The target is a type VI immunity family protein from Rhizobium beringeri: MGFLPAAILSQRPCCPPLKRFPGLDFSDPLHFEVESDLGDGRQIKSINWLTVINEEIVGKLGGQGALAKELGESCPIHGIDGGLIIQAGSEPQLGDVNRGLVLDDYRRVAKVLEPVRFNDYRRGLFVLPEPYDKIEETRRWLRRFE

The starting design is a 90-residue minibinder: SERPLSERERRMARFLLAVARKLAELGFSEEQIIEVLLSVWSNGVFPGPDVIAGLPEPLQRYYREHGIEEYYARRLERLLRFLRRYAREQ

A model of the two together, with the target as the first chain:
């Protein structure tokens, strides 16, 4: 707890409420906060620059050594008590799927982690305005590193 | 008056702290560490820059125009409440 300084906690700005846009209501966190599976992590839902996996997932994927071999030197692995931190390249990258950008290190991490990826979003992941199809947009998001 | 944390919740708290400690040892900033903890605690879906870039256009536009400050504050408050609760039980 000492690594989360009071300065960060006390410096949160007094922000006015965000204005609502039709179809972009994030006041309901279900699409990003679905009752987080505190410690149950049999699957992962996102590939990030720093992706954290627990030891159960590490075991399912053949162990740290096998993962390091598949990921290569450009995607370092950092051991922690209870799991691993996988780094997709030296810097965070902004792969805008609406522009067709390809992120090779994120793609490699996504391919390696595919067997443990959660993908059964029956209600969709997003709250979107018409005419967007939330099921189809969720599928596009899930496949963004393919 | 608070219900005791479950064993699953205690395991998650220990895991989050292990992640935070490792990232601090590696020299990551406190902001970077908090974002990782939020993504782990949110089961890997937190709208940091690399997640925002993958979102449908209306959501990308929303976050580009308004930032993530309100979302960040609410999620951080919940995470800190959880970790403080864990600390009190130790």
């Amino acid at each position: 707890m000492g690594f989360l300084p009071a300065a960060i906690l006390s410096q949160r700005p007094c922000c006015p409420p965000l204005k609502r846009f039709p179809g972009l209501d994030f006041s309901d966190p279900l699409h990003f906060e679905v009752e987080s599976d505190l410690g149950d992590g049999r699957q992962i839902k996102s590939i990030n620059w720093l992706t954290v996996i627990n030891e159960e997932i590490v075991g399912k994927l053949g162990g740290q050594g096998a993962l390091a071999k598949e990921l290569g030197e450009s995607c370092p692995i950092h051991g922690i008590d209870g799991g691993l931190i996988i780094q997709a390249g030296s810097e965070p990258q902004l792969g805008d799927v609406n522009r067709g950008l390809v992120l090779d290190d994120y793609r490699r991490v996504a391919k390696v982690l595919e067997p443990v990826r959660f993908n059964d979003y029956r209600r969709g992941l997003f709250v979107l305005p018409e005419p967007y199809d939330k099921i189809e947009e969720t599928r596009r998001w899930l496949r963004r590193f393919e | 008056s608070e219900r005791p944390l479950s064993e699953r919740e205690r395991r998650m708290a220990r895991f989050l702290l292990a992640v935070a400690r490792k990232l601090a040892e590696l020299g990551f900033s406190e902001e970077q560490i908090i974002e990782v903890l939020l993504s782990v605690w949110s089961n890997g879906v937190f709208p940091g820059p690399d997640v925002i870039a993958g979102l449908p256009e209306p959501l990308q536009r929303y976050y580009r125009e308004h930032g993530i400050e309100e979302y960040y504050a609410r999620r951080l408050e919940r995470l800190l409440r959880f970790l403080r609760r864990y600390a009190r039980e130790q």

The binder's first two helices lie against target strands bearing Leu50, Val52, His78, Ile80 and Ile85. Its middle section meets the target's Lys45 loop, the stretch from Leu94 to Asn98, and a hydrophobic loop around Phe126 and Pro129. All structures and binding outcomes here are computed, so experiments might show something different. Each mutant is compared with the baseline, the best design so far, and its replacements are kept only if it becomes the new baseline.

The first mutant combines E9D, M12Y, Y62H and E70D. Binder Tyr62 and Glu70 rest on target Phe21 and Leu18, respectively, Met12 grazes target Asp37, and Glu9 has no regular partner. The set appears to impair predicted binding severely. No reliable pose emerges, so a loss of aromatic packing at position 62 is only one possible cause.

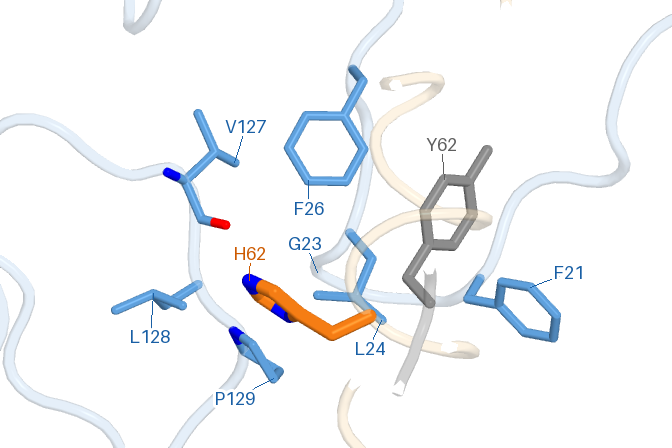
Y62H is overlaid on the baseline pose near target Phe21, Val127 and Pro129, with the old side chain gray, the new one orange and target residues blue. Dashes in these pictures mark polar contacts in a single prediction; the description keeps to bonds found in a majority of the models.

V36T and L80V alter binder Val36, which sits against target Leu50, and Leu80, which brushes target Leu9. With both, the complex is predicted to be about as stable as before. Thr36 only skims target Leu50 and Val52, while binder Val80 settles on target Leu9 and binder Leu23 reaches Leu50. These small losses and gains may cancel.

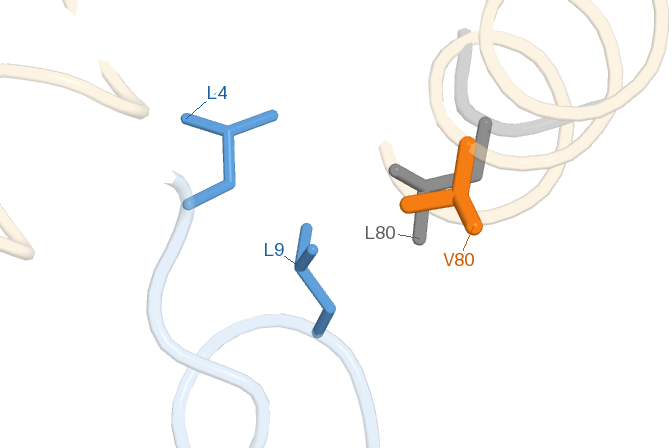
L80V is shown with target Leu4 and Leu9.

L26H, L59I, Y63W and L80I come next. Binder Leu26 contacts target His78, Leu59 lies on target Phe126 and Leu128, and Tyr63 and Leu80 make little or no contact. This mutant is expected to be far less able to bind. His26 adds a hydrogen bond to target His78 and Ile59 keeps its partners, but the pose shifts and binder Glu70 leaves target Leu18. Those changes hardly explain so large a drop.

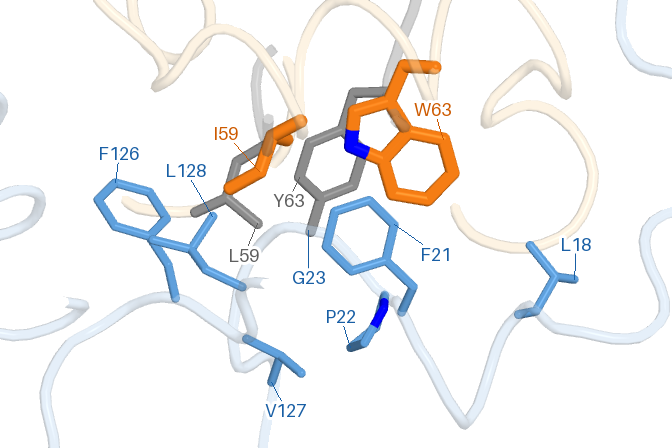
L59I and Y63W are shown with target Phe21, Phe126 and Leu128.

Another mutant carries S39N, P47L, Y62W and Y72R. Binder Ser39 grazes target Asn48 and Tyr62 rests on target Phe21, while Pro47 and Tyr72 lack lasting contacts. With these replacements, predicted binding appears enhanced, and all four enter the baseline. In a shifted pose, Leu47 meets target Phe126 and Trp62 meets target Pro129. Binder Val45 also gains target Leu125, and binder Val51 gains Phe126 and a backbone hydrogen bond to target Trp141. Fuller coverage of the hydrophobic loop probably helps, though no single replacement can take the credit.

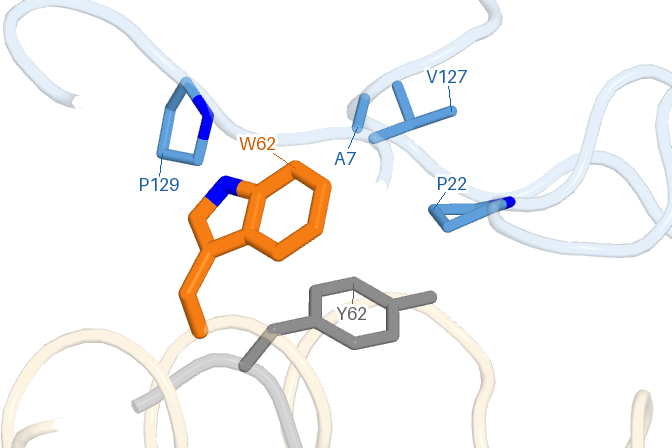
Y62W is shown near target Val127 and Pro129, with the old binder overlaid on the new pose.

L23E, V36I, E70L and Y71H follow. Binder Leu23 contacts target Ile85, Val36 contacts target Leu50, Tyr71 lies against target Phe21 and Leu24, and Glu70 is now unengaged. The combination appears to weaken modelled binding greatly. It yields no dependable pose, and placing a carboxylate beside the target's nonpolar Ile85 is a plausible liability.

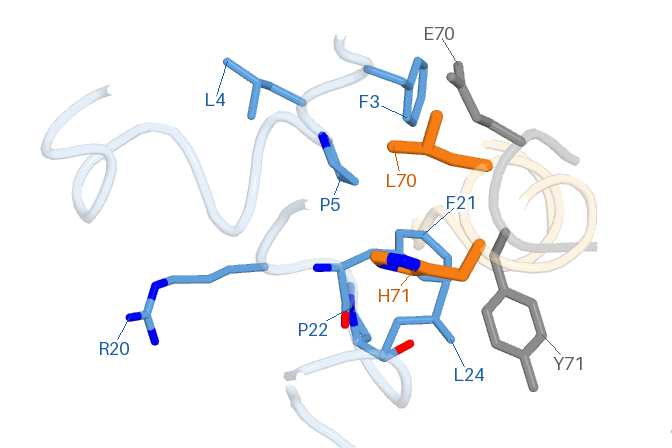
Y71H and E70L are overlaid on the baseline pose near target Phe3, Phe21 and Leu24.

The next replacements are F15I, L26A, D50E and I68T. Binder Phe15 spans target Val52, Asn54, Ile80 and Gly82, Leu26 touches target His78, Asp50 hydrogen-bonds to target Asn48, and Ile68 brushes target Phe21. If the binder acquires all four, the complex is predicted to be much less stable. The binder cannot be placed with confidence, perhaps because shrinking two hydrophobic side chains undermines its seat on the strands.

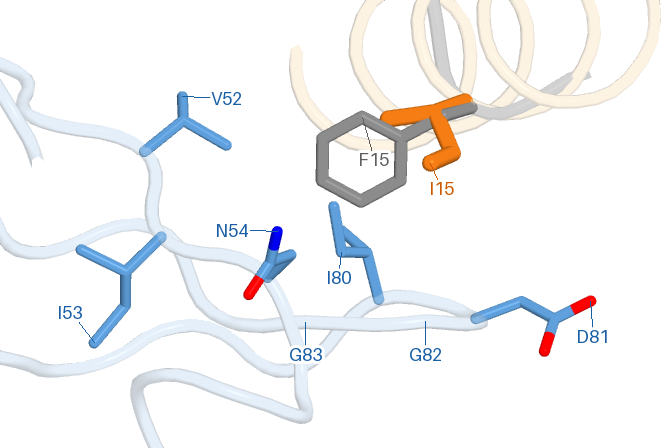
F15I is overlaid on the baseline pose among target Val52, Asn54, Ile80 and Gly82.

R8K and I68R change binder Arg8, which forms a salt bridge with target Asp37, and Ile68, at the edge of target Phe21. The pair is expected to leave the binder much less able to bind. It adopts a different pose, with Lys8 merely skimming target Gly39 and Asp40 and Arg68 unengaged. Lysine may not reproduce arginine's broad hydrogen bonding, although the new charge at 68 could also be responsible.

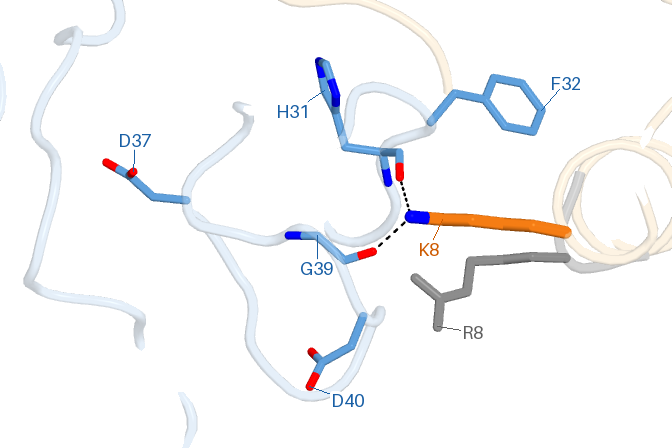
R8K is shown with target Asp37, Gly39 and Asp40.

K22S, V51L, Q60L and I68K arrive together. Binder Lys22 lies across target Ile80 and Ile85, Val51 sits on target Phe126 and Trp141, Gln60 hydrogen-bonds to target Asp96, and Ile68 grazes target Phe21. In this mutant, computed binding appears sharply diminished. Leu51 moves to target Gln93, Tyr106 and Phe145, and Leu60 has no partner. Ser22 keeps target Ile80 and bonds to the backbone of Asp81, but binder Phe15 loses target Ile80 and Gly82, and binder Phe28 loses target Trp49. The shifted pose's new hydrogen bonds seemingly fail to repay what is lost.

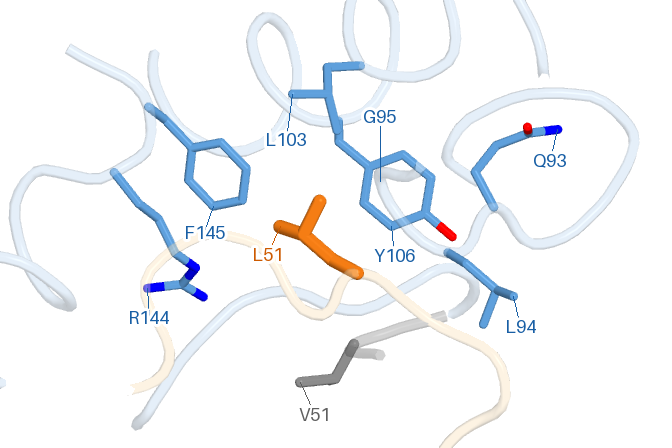
V51L is shown near target Gln93, Tyr106 and Phe145, with the old binder overlaid on the new pose.

F15I recurs with V45L, G54A and R74D. Binder Phe15 covers the target strands and Val45 contacts target Lys45 and Leu125, while Gly54 and Arg74 make only glancing contacts. The set appears to impair predicted binding heavily. In a different pose, Ile15 scarcely reaches target Val52 and Leu45 is disengaged. Both F15I mutants fare badly, suggesting that the broad ring matters, though neither isolates it.

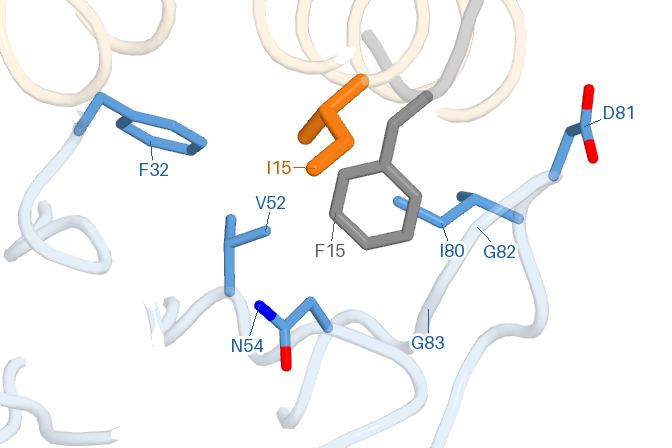
F15I is shown with target Val52, Asn54 and Ile80.

Q32T and D50Q replace binder Gln32, which skims target Trp49, and Asp50, which hydrogen-bonds to target Asn48. With both in place, the complex is predicted to be more stable, and this mutant becomes the baseline. Thr32 nestles against target Trp49, and the backbone of Gln50 bonds to target Arg144. The pose shifts, taking binder Val19 off target Ile80 and bringing binder Glu57 near the similarly charged target Asp96. A compact threonine may suit the indole ring, or a neutral glutamine may be easier to bury than aspartate, but the effects cannot be separated.

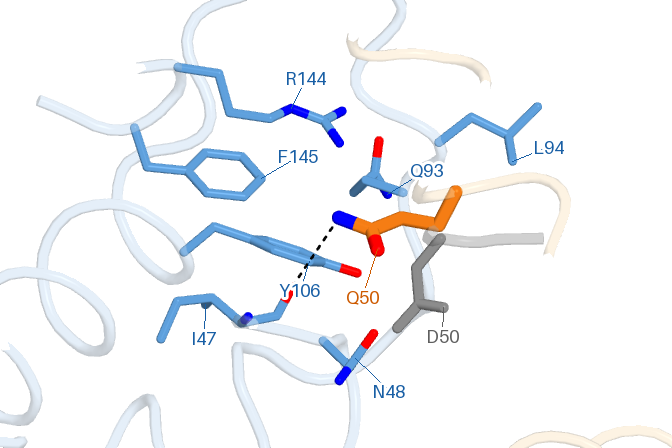
D50Q is shown with target Asn48, Tyr106 and Arg144.

L5I and N39F affect binder Leu5, which has no regular partner, and Asn39, whose backbone bonds to target Lys45. This mutant is expected to be far less able to bind. Phe39 lies against target Asn48 in a different pose, suggesting that a bulky ring fits poorly in the previous arrangement along this loop.

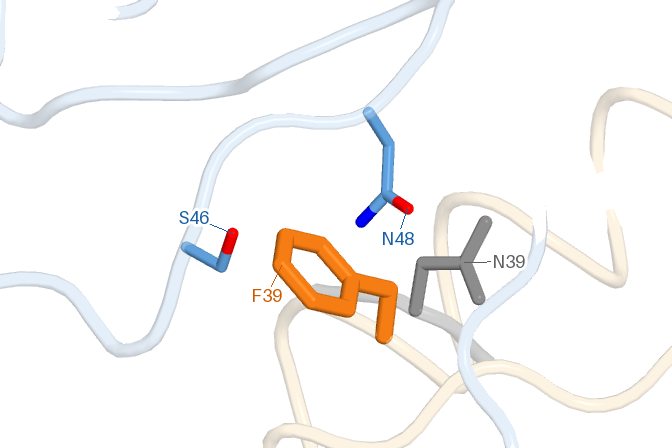
N39F is shown near target Ser46 and Asn48, with the old binder overlaid on the new pose.

P49M and L83S change binder Pro49, which lightly touches target Leu94, and the unengaged Leu83. In their presence, predicted binding appears diminished. Met49 rests on target Leu94, and Ser83 contacts target Phe3 and Leu4, bonding to the Phe3 backbone. However, binder Gln50 loses its bond to target Arg144 and binder Trp62 leaves target Val127, which may outweigh the gains.

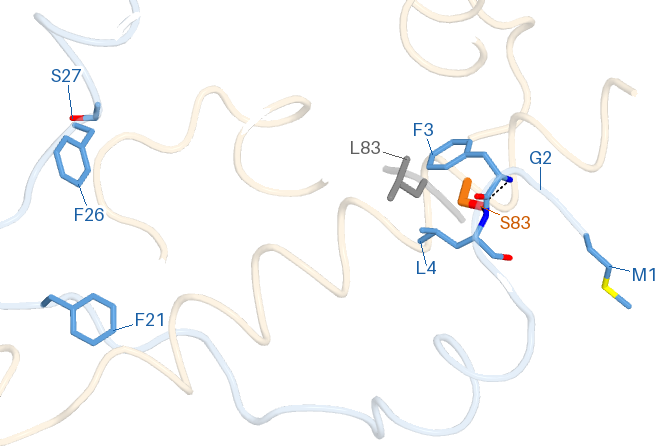
L83S is shown with target Met1, Phe3 and Leu4.

N43S and R78F replace binder Asn43, which hydrogen-bonds to the backbone of target Phe32, and Arg78, which brushes target Ser27 and Asp28. The pair appears to reduce modelled binding greatly. The binder docks differently, with Ser43 just reaching target Lys45 and Phe78 unpartnered. Serine may be too short to preserve the bond, though losing the arginine could also matter.

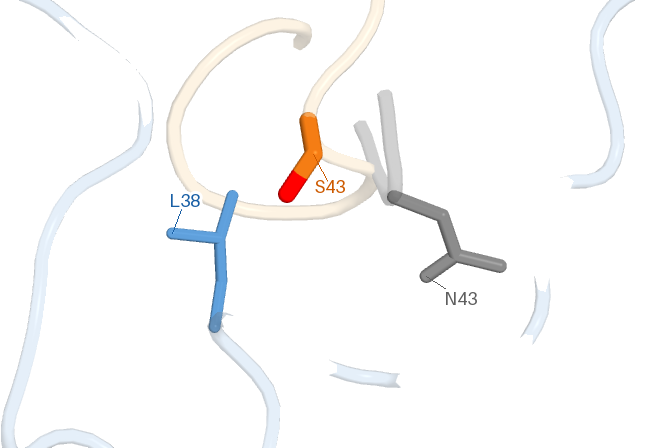
N43S is shown near target Leu38, with the old binder overlaid on the new pose.

R75V and R84E remove two arginines from the binder's fifth helix, neither in sustained contact with the target. Given both, the complex is predicted to be much less stable. The new residues are also unengaged, yet the pose shifts and binder Trp62 loses target Val127. Direct contacts do not explain this; altered charge or helix stability might.

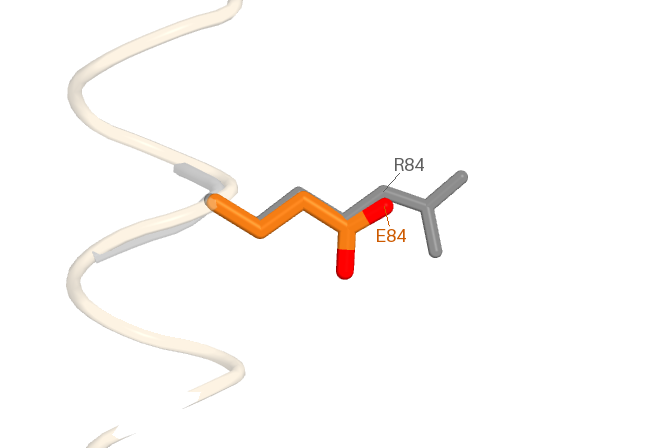
R84E is shown with the old binder overlaid on the new pose and no target residue close enough to draw.

A18F, L26V, E30R and L55Y form another mutant. Binder Ala18 skims target Ile80 and Asp81, Leu26 contacts target His78, and Glu30 is unpartnered. Binder Leu55 rests on target Phe126 and bonds through its backbone to target Asn98. The set is expected to leave the binder far less able to bind. In a different pose, Val26 keeps its partner, while Tyr55 contacts target Phe126 and Trp141 without the Asn98 bond. Added bulk at 18 or 55 may force the rearrangement.

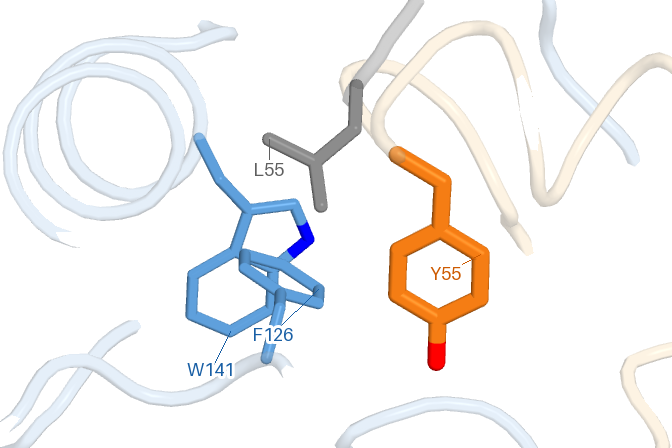
L55Y is shown with target Phe126 and Trp141.

E77Q and R81Y alter two fifth-helix binder residues that lack stable target contacts. With them, computed binding appears strongly diminished. The pose changes although neither new side chain engages the target, so the contacts offer no explanation.

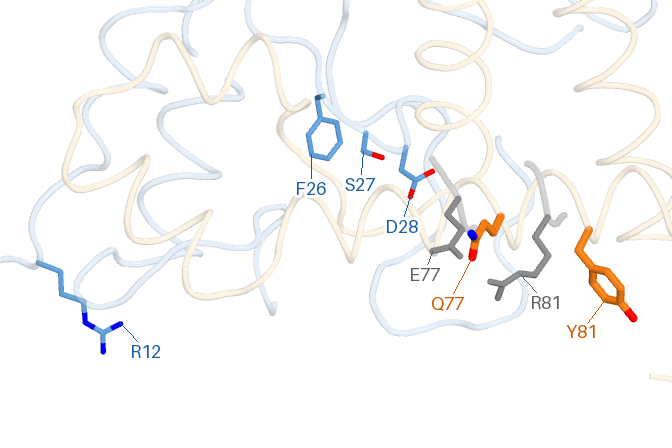
R81Y and E77Q are shown with target Arg12, Phe26, Ser27 and Asp28.

E57T, W62L, Y63W and F82R are tried together. Binder Glu57 lies near target Asp96 and bonds through its backbone to target Asn98. Binder Trp62 covers target Val127 and Pro129, Tyr63 bonds to the Val127 backbone, and Phe82 is unengaged. The set appears to impair predicted binding severely. The binder docks differently, with Leu62 on target Ile8 and Trp63 on target Leu4 and Phe26. Losing the hold on the Val127 loop probably outweighs any relief of charge repulsion.

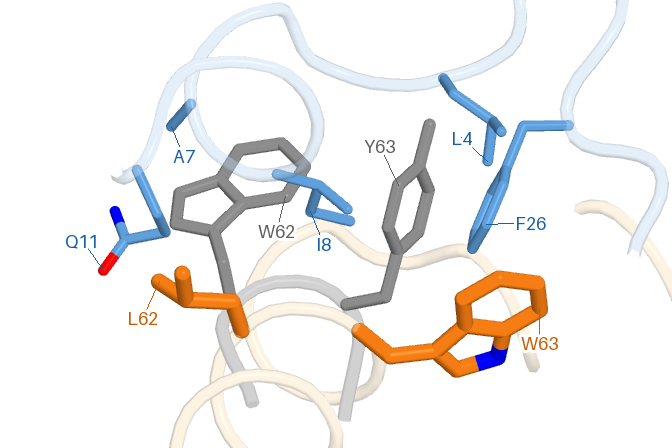
Y63W and W62L are shown near target Leu4, Ile8 and Phe26, with the old binder overlaid on the new pose.

H66N and L80V change binder His66 and Leu80, neither of which has a consistent partner in the baseline. Assuming both replacements, the complex is predicted to be about as stable as before, so the baseline stands. Asn66 brushes target Phe21 and Leu24, and Val80 meets target Ile8 and Gln11. As in the earlier L80V mutant, extra contact near the target's N-terminus seems to add little.

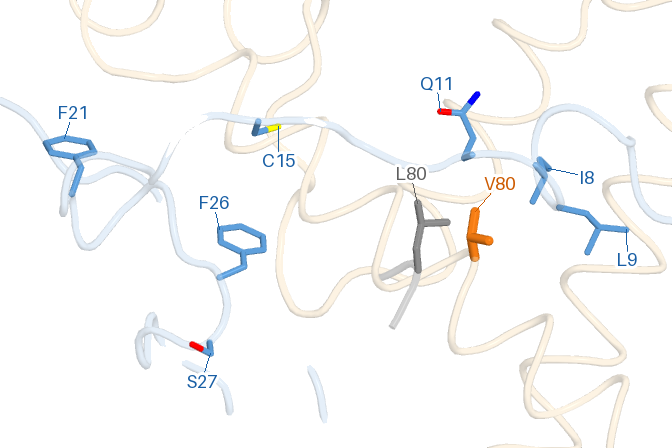
L80V is shown with target Ile8, Leu9 and Gln11.

The best design carries Q32T, S39N, P47L, D50Q, Y62W and Y72R, and is predicted to bind far better than the start, with a confidently modelled interface: SERPLSERERRMARFLLAVARKLAELGFSEETIIEVLLNVWSNGVFLGPQVIAGLPEPLQRWYREHGIEEYRARRLERLLRFLRRYAREQ

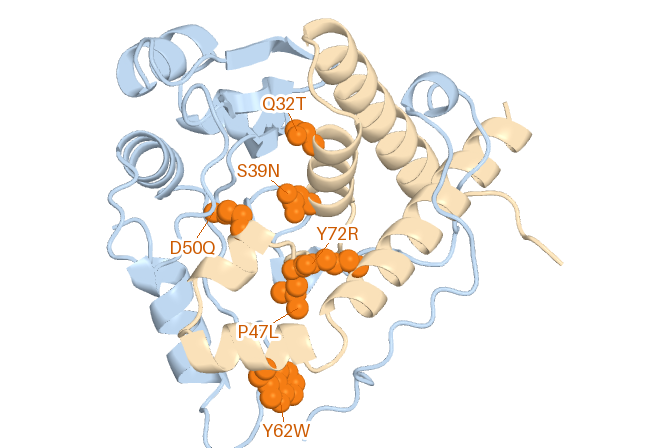
The whole complex shows the target in pale blue and the binder in pale orange, with side chains that differ from the start as orange spheres.

The predictions favor a binder that covers two hydrophobic surfaces. On the target strands and neighboring Trp49, they favor an aromatic ring at binder position 15, nonpolar side chains at 19, 23, 26, 28 and 40, the long chain of Lys22, and compact residues at 32 and 36. On the target's Leu125 to Pro129 loop and Trp141, they favor aliphatic side chains at binder positions 45, 47, 51, 55 and 59, with tryptophan at 62. Hydrogen bonds from binder Asn43, Gln60 and Tyr63, and from the backbone at Asn39 and around Gln50 to Leu55, appear to align these surfaces.

The predictions disfavor mutants that shrink binder Phe15 or Trp62, put charge at 23, or add bulk at 39, 51 or 55, although each such replacement comes with others. Charged residues on the binder's fifth helix also deserve caution despite their sparse contacts, and new contacts near the target's N-terminus bring no predicted gain.